# Side-chain chemistry of a minibinder against phosphoglycolate phosphatase

This site on a Bacteroidota phosphoglycolate phosphatase poses a problem of mixed chemistry. A loop bearing two prolines offers nonpolar surface, but the flanking helices carry charged and polar groups, which need new partners when a binder displaces their water. All structures and outcomes here come from computation, and none from measurement.

Target sequence: MINFTGIKTIFWDFDGVIMDSMPIRDQGFIEILKDYPEDLVTQLLAYHKANGGLSRYVKFRYFFEEILKEKVSDAEVEQLANKFSTIMLKKLKNPDFLINQTVKFIQEHHENYQMFIVSGSEQSELREICKSVGIAKYFKGIFGSPTPKNQLVKNLIKKENINASKAILIGDSINDFEAAKVNKITFYGFNNPELKSVSLNYIQNFKEI

Starting binder, 76 residues: MRSSGDFDDWLDRGEYEDFFLAFRYYVLGKNPELRERFRGDPEFEEFLREMMERYFNGDLDDEDLREELEEFLERR

In silico complex, binder last:
């Protein structure tokens, strides 16, 4: 049984923890790059998964320059990145993609904890999505890229005078584990069984809490 | 990866430039006309790098950044 007794602060990842958004982001890249060979787009998806903190501008530039080995202008990359952003805002402002067990826990317990979102998603996009799907009100703050996730946590611990020994980070990626580790807060994995090999704590179901 | 990993690791040049590109896109993505107006402008680039460091350190939020950009434009 997982026990949050004594915990005062929860840092929440967004993608894969609060919203089942990563398949939708993958679809966005596939849709935009549909005229390119699938195996090359698959390489981009692998790069995207490994580099959640990098902007979509950097990811599209990587696709052309490193995967395709072709020149691309800044204007062409910007146009693709803007199209991706438009698709994401259209698709992810949809409460059906919220992960029900996570949101139910947040709704039932938000008054018991100081809650923040710290995400690899672009901050202004993230804030708009959270507002649109009705969850923004549960968080003291919502933070995203371009600021690196480990830095977002560090800044909040300092600014909010958070006791790291009474704070946790709940995430679905190795990037979340590392952000917790460098900030000396306890990590809980969720929604990714691969994390069981690196994390001492793992949430199978929020009903266990 | 960064076994010692914290914010200071991105200052080691290669990662710094990737984060600067991400920041520049974030700021100019909402103001695309400024991208062409200030292309290759060293004063504007220096301004953005200063803003990025303050922003990443948590000294500025999005509203503060907007105000700083407006003030820079008024001087130009």
């Amino acid at each position: 049984m997982i026990n949050f007794t004594g915990i005062k602060t929860i840092f929440w990842d967004f993608d894969g923890v609060i919203m089942d958004s990563m398949p939708i982001r993958d679809q966005g890249f596939i849709e935009i790059l549909k005229d390119y060979p699938e195996d090359l787009v698959t390489q981009l998806l692998a790069y995207h998964k490994a580099n959640g903190g990098l902007s979509r501008y950097v990811k599209f530039r990587y696709f052309f320059e490193e995967i395709l080995k072709e020149k691309v202008s800044d204007a062409e990359v910007e146009q693709l990145a803007n199209k991706f952003s438009t698709i994401m805002l259209k698709k992810l402002k949809n409460p059906d993609f919220l992960i029900n067990q996570t949101v139910k826990f947040i709704q039932e317990h938000h008054e018991n904890y100081q809650m923040f979102i710290v995400s690899g998603s672009e901050q202004s996009e993230l804030r708009e999505i959270c507002k649109s799907v009705g969850i923004a009100k549960y968080f003291k703050g919502i933070f995203g890229s371009p600021t690196p996730k480990n830095q977002l946590v560090k800044n909040l611990i300092k600014k909010e005078n958070i006791n790291a020994s009474k704070a946790i980070l709940i995430g679905d990626s190795i990037n979340d584990f590392e952000a917790a580790k460098v900030n000396k807060i306890t990590f809980y994995g969720f929604n990714n069984p691969e994390l069981k090999s690196v994390s001492l704590n793992y949430i199978q179901n929020f009903k266990e809490i | 990866m960064r076994s010692s990993g914290d914010f200071d690791d991105w200052l080691d040049r290669g990662e710094y430039e990737d984060f600067f590109l991400a920041f520049r896109y974030y700021v100019l993505g909402k103001n695309p006309e400024l991208r062409e107006r200030f292309r290759g402008d060293p004063e504007f680039e220096e301004f953005l790098r200063e803003m990025m460091e303050r922003y990443f350190n948590g000294d500025l939020d999005d509203e503060d950044l907007r105000e700083e950009l407006e003030e820079f434009l008024e001087r130009r």

Each step makes substitutions in the current lead, the best design so far. Residues belong to the binder unless marked as the target's.

## Aromatic residues around the proline loop

Step 1 is Phe7Tyr/Ala22Leu/Tyr26Trp/Arg35Thr. Tyr26 hydrogen-bonds to the backbone of target Ser124 and Arg35 pairs with target Glu78, while Phe7 and Ala22 make little contact. Predicted binding is much weaker. The binder shifts, Trp26 bonds to target Glu122 instead, and the salt bridge disappears. Either lost polar link could contribute.

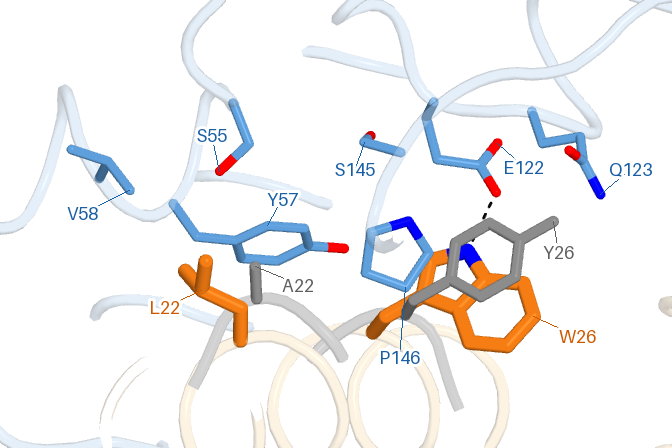
Tyr26Trp and Ala22Leu near target Tyr57, Glu122 and Pro146, with old side chains gray, new ones orange and target residues blue. Dashes in these pictures mark polar contacts in a single prediction; the discussion ignores those that don't recur across predictions.

Step 2, Phe19Ser/Ala22Asp/Leu28Arg/Asn57Asp, replaces a ring resting on target Pro148 and three residues with marginal contacts. Computed binding goes down. Asp22, Arg28 and Asp57 find polar partners in target Ser55, Glu78 and Gln151, but in the shifted pose these apparently fail to repay the lost proline packing.

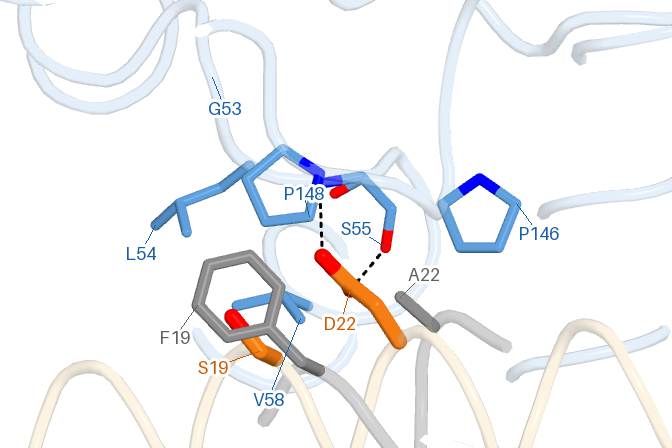
Ala22Asp and Phe19Ser with target Ser55, Pro146 and Pro148.

Step 3, Tyr55His, changes a residue that bonds to target Gln123 and lies against target Pro146. The modelled interface improves, and this variant becomes the current lead. His55 hydrogen-bonds to target Thr147, and the Gly29 backbone reaches target Asn82. The smaller ring may let this particular design settle more favorably.

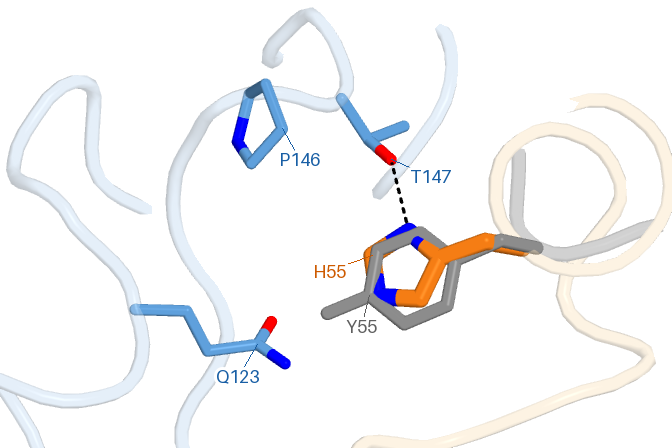
Tyr55His with target Gln123, Pro146 and Thr147.

Step 4 introduces Phe19Tyr/Tyr25Phe/Phe56Val/Asn57Phe. Phe19 and Phe56 cover the proline loop, Tyr25 bonds to target Ala81 and Asn82, and Asn57 is peripheral. The result is a poorer predicted binder. Phe25 cannot make those bonds, and Val56 meets target Thr147 in place of Pro148; both changes may matter.

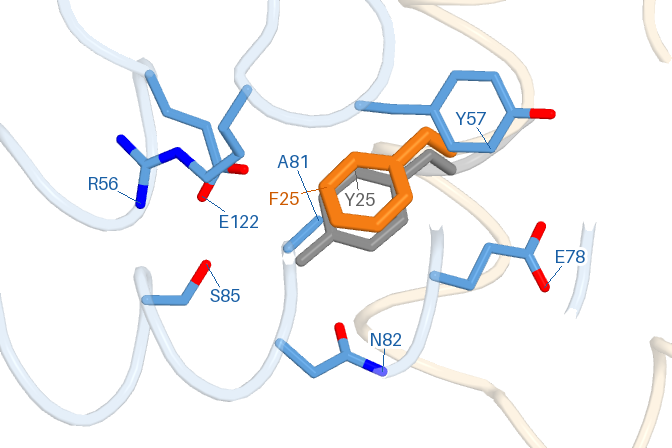
Tyr25Phe with target Tyr57, Ala81 and Asn82.

In step 5, Phe19Leu/Lys30Glu/Arg35Lys/Phe56Ser replaces the same two loop-covering rings, a lightly engaged lysine and an arginine paired with target Glu78. Computed binding falls steeply. The binder adopts another pose, with Ser56 bonding to the backbone around target Asn100, perhaps because the rings helped fix the original one.

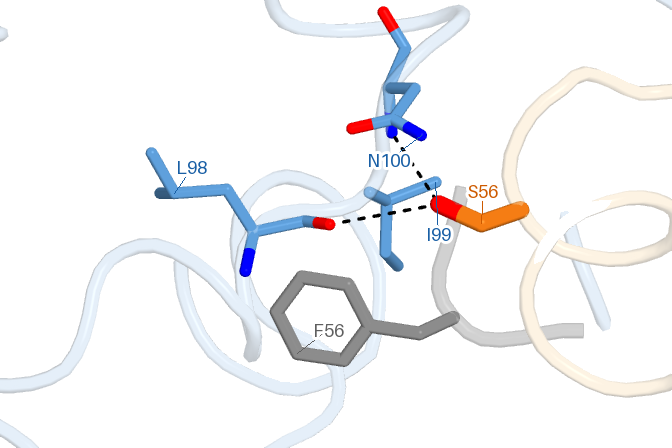
Phe56Ser with target Leu98, Ile99 and Asn100, the old binder superimposed on the new pose.

Step 6 is Trp10Ile/Tyr26Val/Arg39Tyr/Phe56His. Trp10 and Phe56 contact target Pro148, Tyr26 spans target Glu122 to Ser124, and Arg39 pairs with target Glu78. By the model, the variant is far less likely to bind. It cannot be placed reliably, so lost aromatic packing is only a plausible cause.

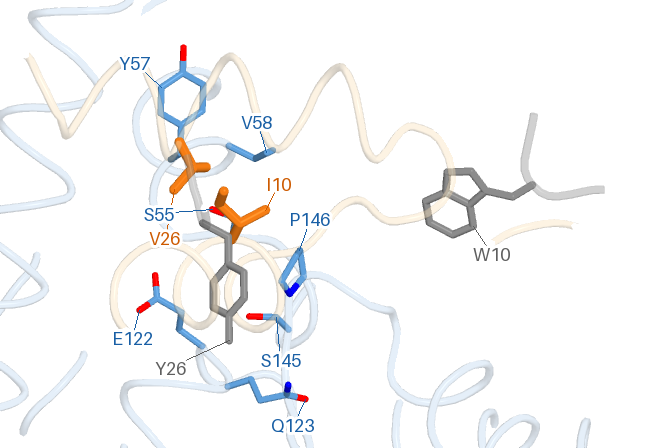
Tyr26Val and Trp10Ile overlaid on the earlier pose, with target Tyr57, Glu122 and Pro146.

## The flanking helices and the loop between them

Step 7 makes Asp6Glu/Asn57Gln/Gly58Tyr/Asp61Gln. Asp6 and Asp61 form salt bridges with target Lys154 and Arg127, while Asn57 and Gly58 skim target Asn155. The modelled interface deteriorates sharply. No dependable pose emerges, though lost charge pairing or reduced backbone freedom at position 58 could be responsible.

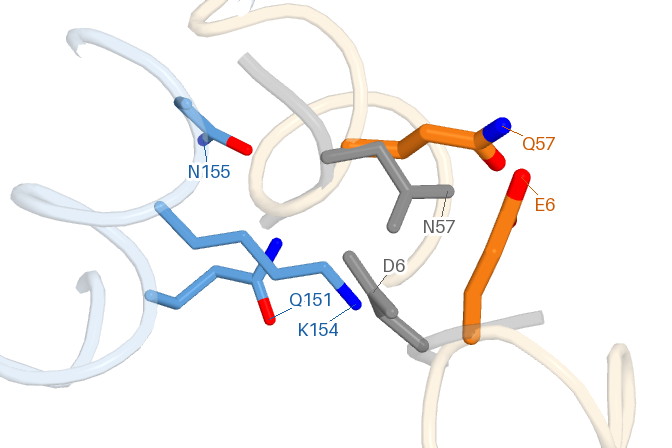
Asp6Glu and Asn57Gln with target Gln151, Lys154 and Asn155.

Step 8 isolates Tyr25Phe, at the side chain that bonds to target Asn82 and the backbone of target Ala81. Predicted binding is weaker. The ring still lies against target Arg56 and Tyr57, but both bonds vanish, as does that of Gly29. The hydroxyl therefore seems useful in this background.

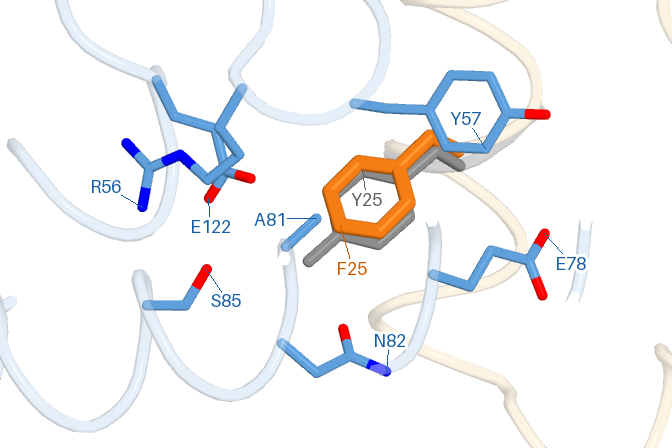
Tyr25Phe among target Arg56, Tyr57, Ala81 and Asn82.

Step 9, Asn57Leu, alters a residue that only grazes target Gln151 and Asn155. Computed binding goes down markedly. Leucine is just as loosely engaged, and although packing elsewhere rearranges, the contacts do not explain so large an effect.

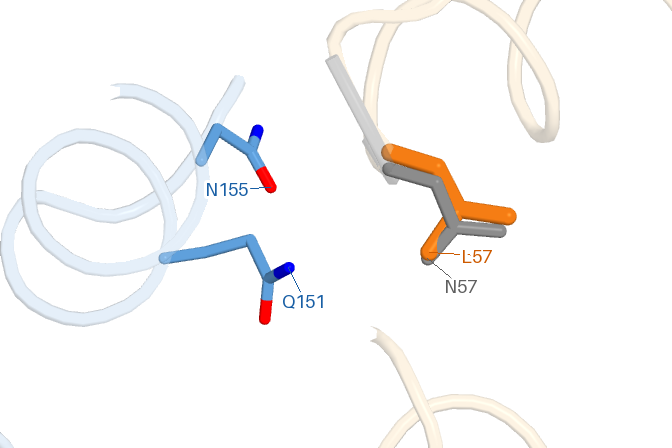
Asn57Leu beside target Gln151 and Asn155.

Step 10 combines Phe23Trp/Tyr25Met/Lys30Leu/Asp62Tyr. Phe23 and Lys30 make glancing contacts, Tyr25 sits against target Tyr57, and Asp62 pairs with target Arg127. This is a much poorer predicted binder. Its placement is uncertain, and removing both a well-packed ring and a salt bridge may be why.

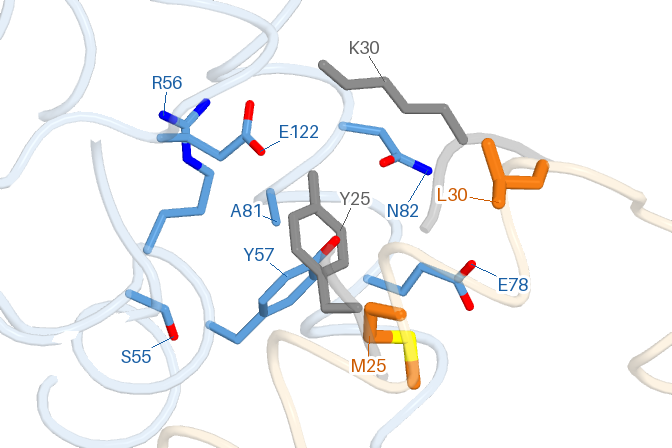
Tyr25Met and Lys30Leu with target Tyr57, Asn82 and Glu122.

Step 11, Phe19Asp, exchanges the ring lying on target Pro146 and Thr147 for a carboxylate. The model finds binding far less likely and settles on no trustworthy pose. A charge probably pays heavily for shedding water against this largely nonpolar patch.

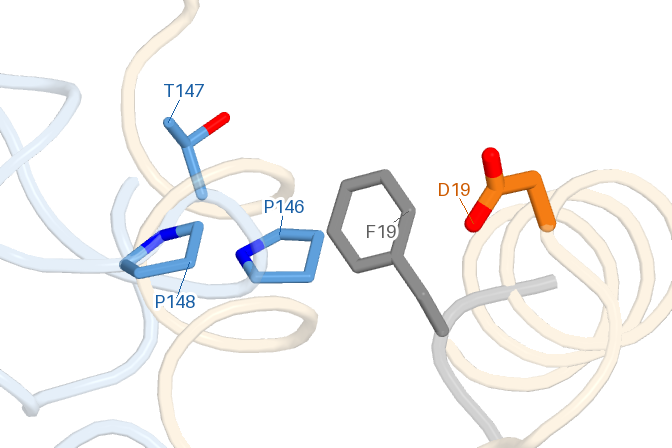
Phe19Asp overlaid on the earlier pose, with target Pro146, Thr147 and Pro148.

Step 12 is Leu21Lys/Ala22Gln/Gly29Asn/Lys30Gln. Leu21 contacts target Tyr57, Gly29 bonds to target Asn82, and the other two touch lightly. Predicted binding is essentially unchanged, and the current lead stays. Gln22 gains a bond to the backbone of target Ser55, while Lys21 approaches the like charge of target Arg61, so gains and losses may cancel.

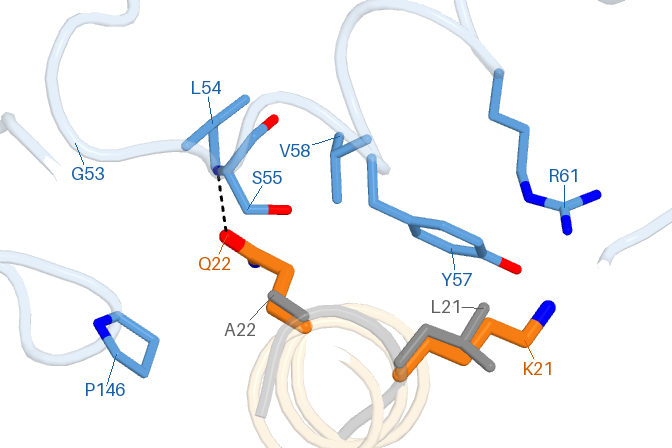
Ala22Gln and Leu21Lys with target Ser55, Tyr57 and Arg61.

Step 13, Asp6Ser, replaces the partner of target Gln151 and Lys154. The modelled interface deteriorates. Short, neutral serine scarcely reaches the lysine, which suggests that the salt bridge and hydrogen bond were contributing here.

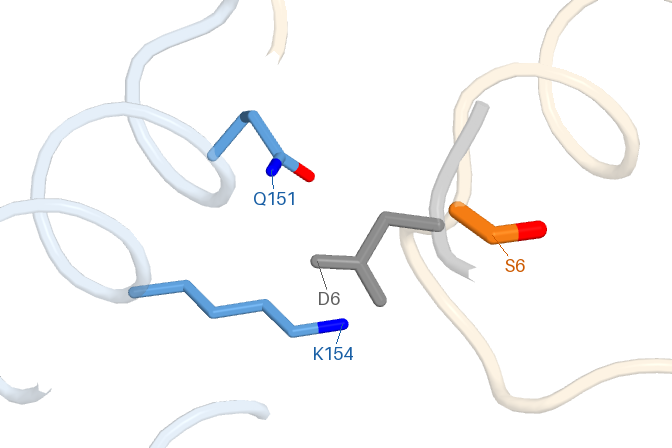
Asp6Ser with target Gln151 and Lys154.

## The acidic patch and neighboring rings

Step 14 introduces Trp10Glu/Tyr25Phe/Arg35Ala/His55Tyr, at residues that engage target Pro148, Asn82, Glu78 and Thr147, respectively. Predicted binding is stronger, and all four substitutions pass into the current lead. Phe7 and Phe19 take over on target Pro148, Arg39 lies against target Asp74, and Tyr55 regains its original partners. Tyr25Phe alone was unfavorable and His55Tyr undoes an earlier gain, so the benefit presumably arises from positions 10 and 35 or from the combination. No single substitution can be credited.

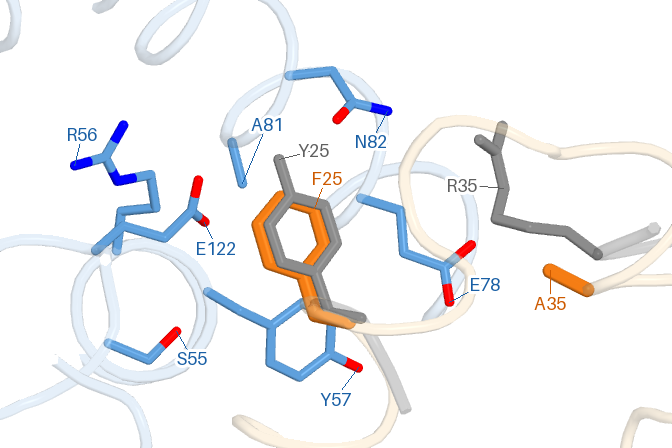
Tyr25Phe and Arg35Ala with target Tyr57, Glu78 and Asn82.

Step 15, Phe23Val, shrinks a residue that merely brushes target Pro146. Computed binding drops sharply. Val23 makes no lasting contact, the binder shifts, and Phe7 and Phe25 lose packing. Phe23 may act indirectly, by supporting the binding face.

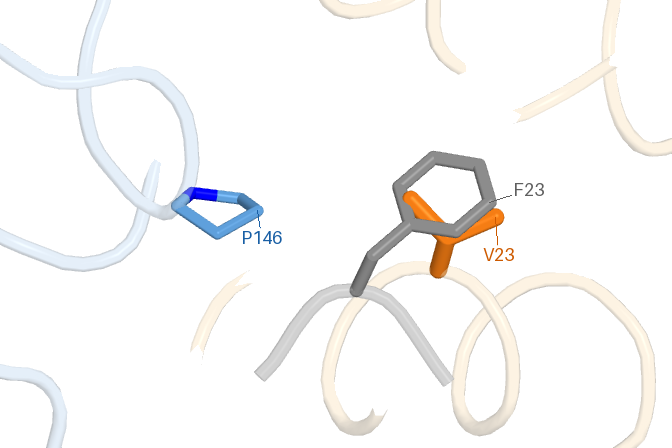
Phe23Val beside target Pro146.

Step 16 is Phe25Met/Gly29Ala/Arg39Glu/Phe56Asp. Phe25 and Gly29 meet target Asn82, Arg39 bridges target Asp74 and Glu78, and Phe56 covers the proline loop. The variant is a far poorer predicted binder. In a shifted pose, Asp56 bonds to target Gln151 and Asn155 but leaves the loop, and Glu39 loses contact. Charge repulsion and lost aromatic packing are both likely factors.

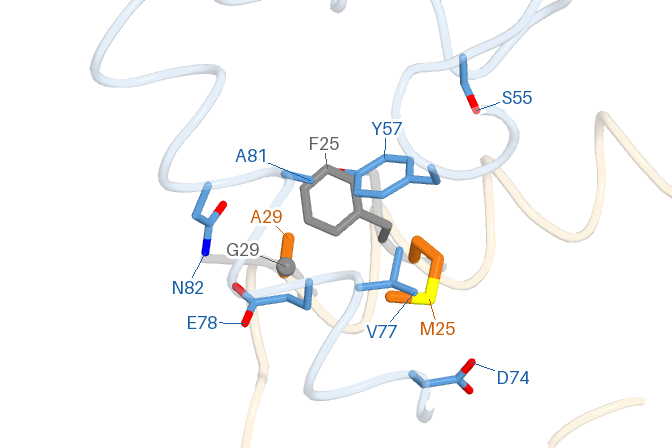
Phe25Met and Gly29Ala with target Tyr57, Asp74 and Glu78.

Step 17 makes Phe20Tyr/Phe25Tyr/Ala35Arg/Asp64Glu. Of these residues only Phe25 is closely engaged, between target Tyr57 and Asn82. Computed binding goes down. Arg35 again pairs with target Glu78, but Arg39 loses target Asp74 and Tyr25 does not recover its hydrogen bonds. The restored hydroxyl may be poorly accommodated, or the arginines may compete.

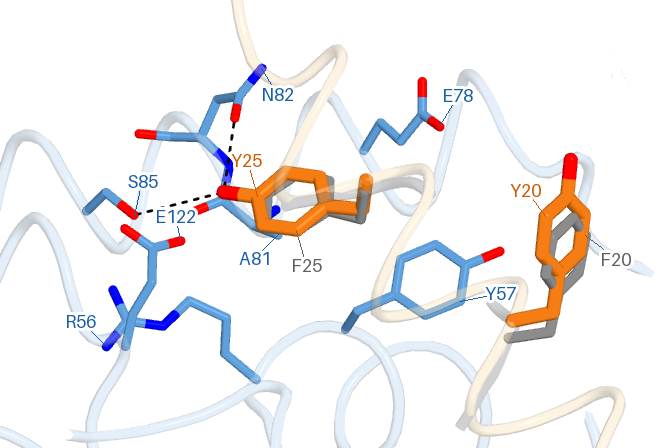
Phe25Tyr and Phe20Tyr with target Tyr57, Glu78 and Asn82.

## The interface as a whole

The best design is that of step 14, a far better predicted binder than the start, with a confidently modelled interface. Because position 55 returns to tyrosine, its net change is Trp10Glu/Tyr25Phe/Arg35Ala.

Final sequence: MRSSGDFDDELDRGEYEDFFLAFRFYVLGKNPELAERFRGDPEFEEFLREMMERYFNGDLDDEDLREELEEFLERR

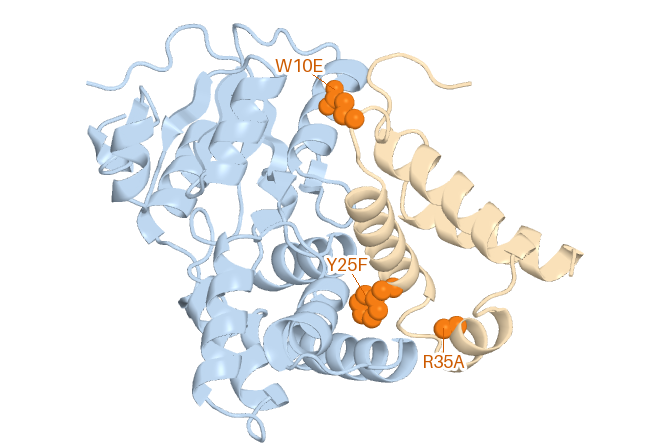
The final complex, with the target pale blue, the binder pale orange and side chains that differ from the start as orange spheres.

The predictions favor aromatic cover for target Pro146 to Pro148, supplied by Phe7, Phe19, Tyr26, Tyr55 and Phe56, with Phe23 as probable support. Histidine can also serve at 55. Position 25 suits a ring against target Arg56 and Tyr57, and the value of its hydroxyl depends on the surrounding sequence. Around this center, the favored designs match charges, with Arg39 at target Asp74 and Glu78, and Asp61 and Asp62 at target Arg127, although none of these three was varied alone.

The clearest choices to avoid, by the model, are aspartate at 19, valine at 23, leucine at 57 and, less severely, serine at 6. Variants that give up the rings on the proline loop are predicted to bind more weakly even when they gain hydrogen bonds.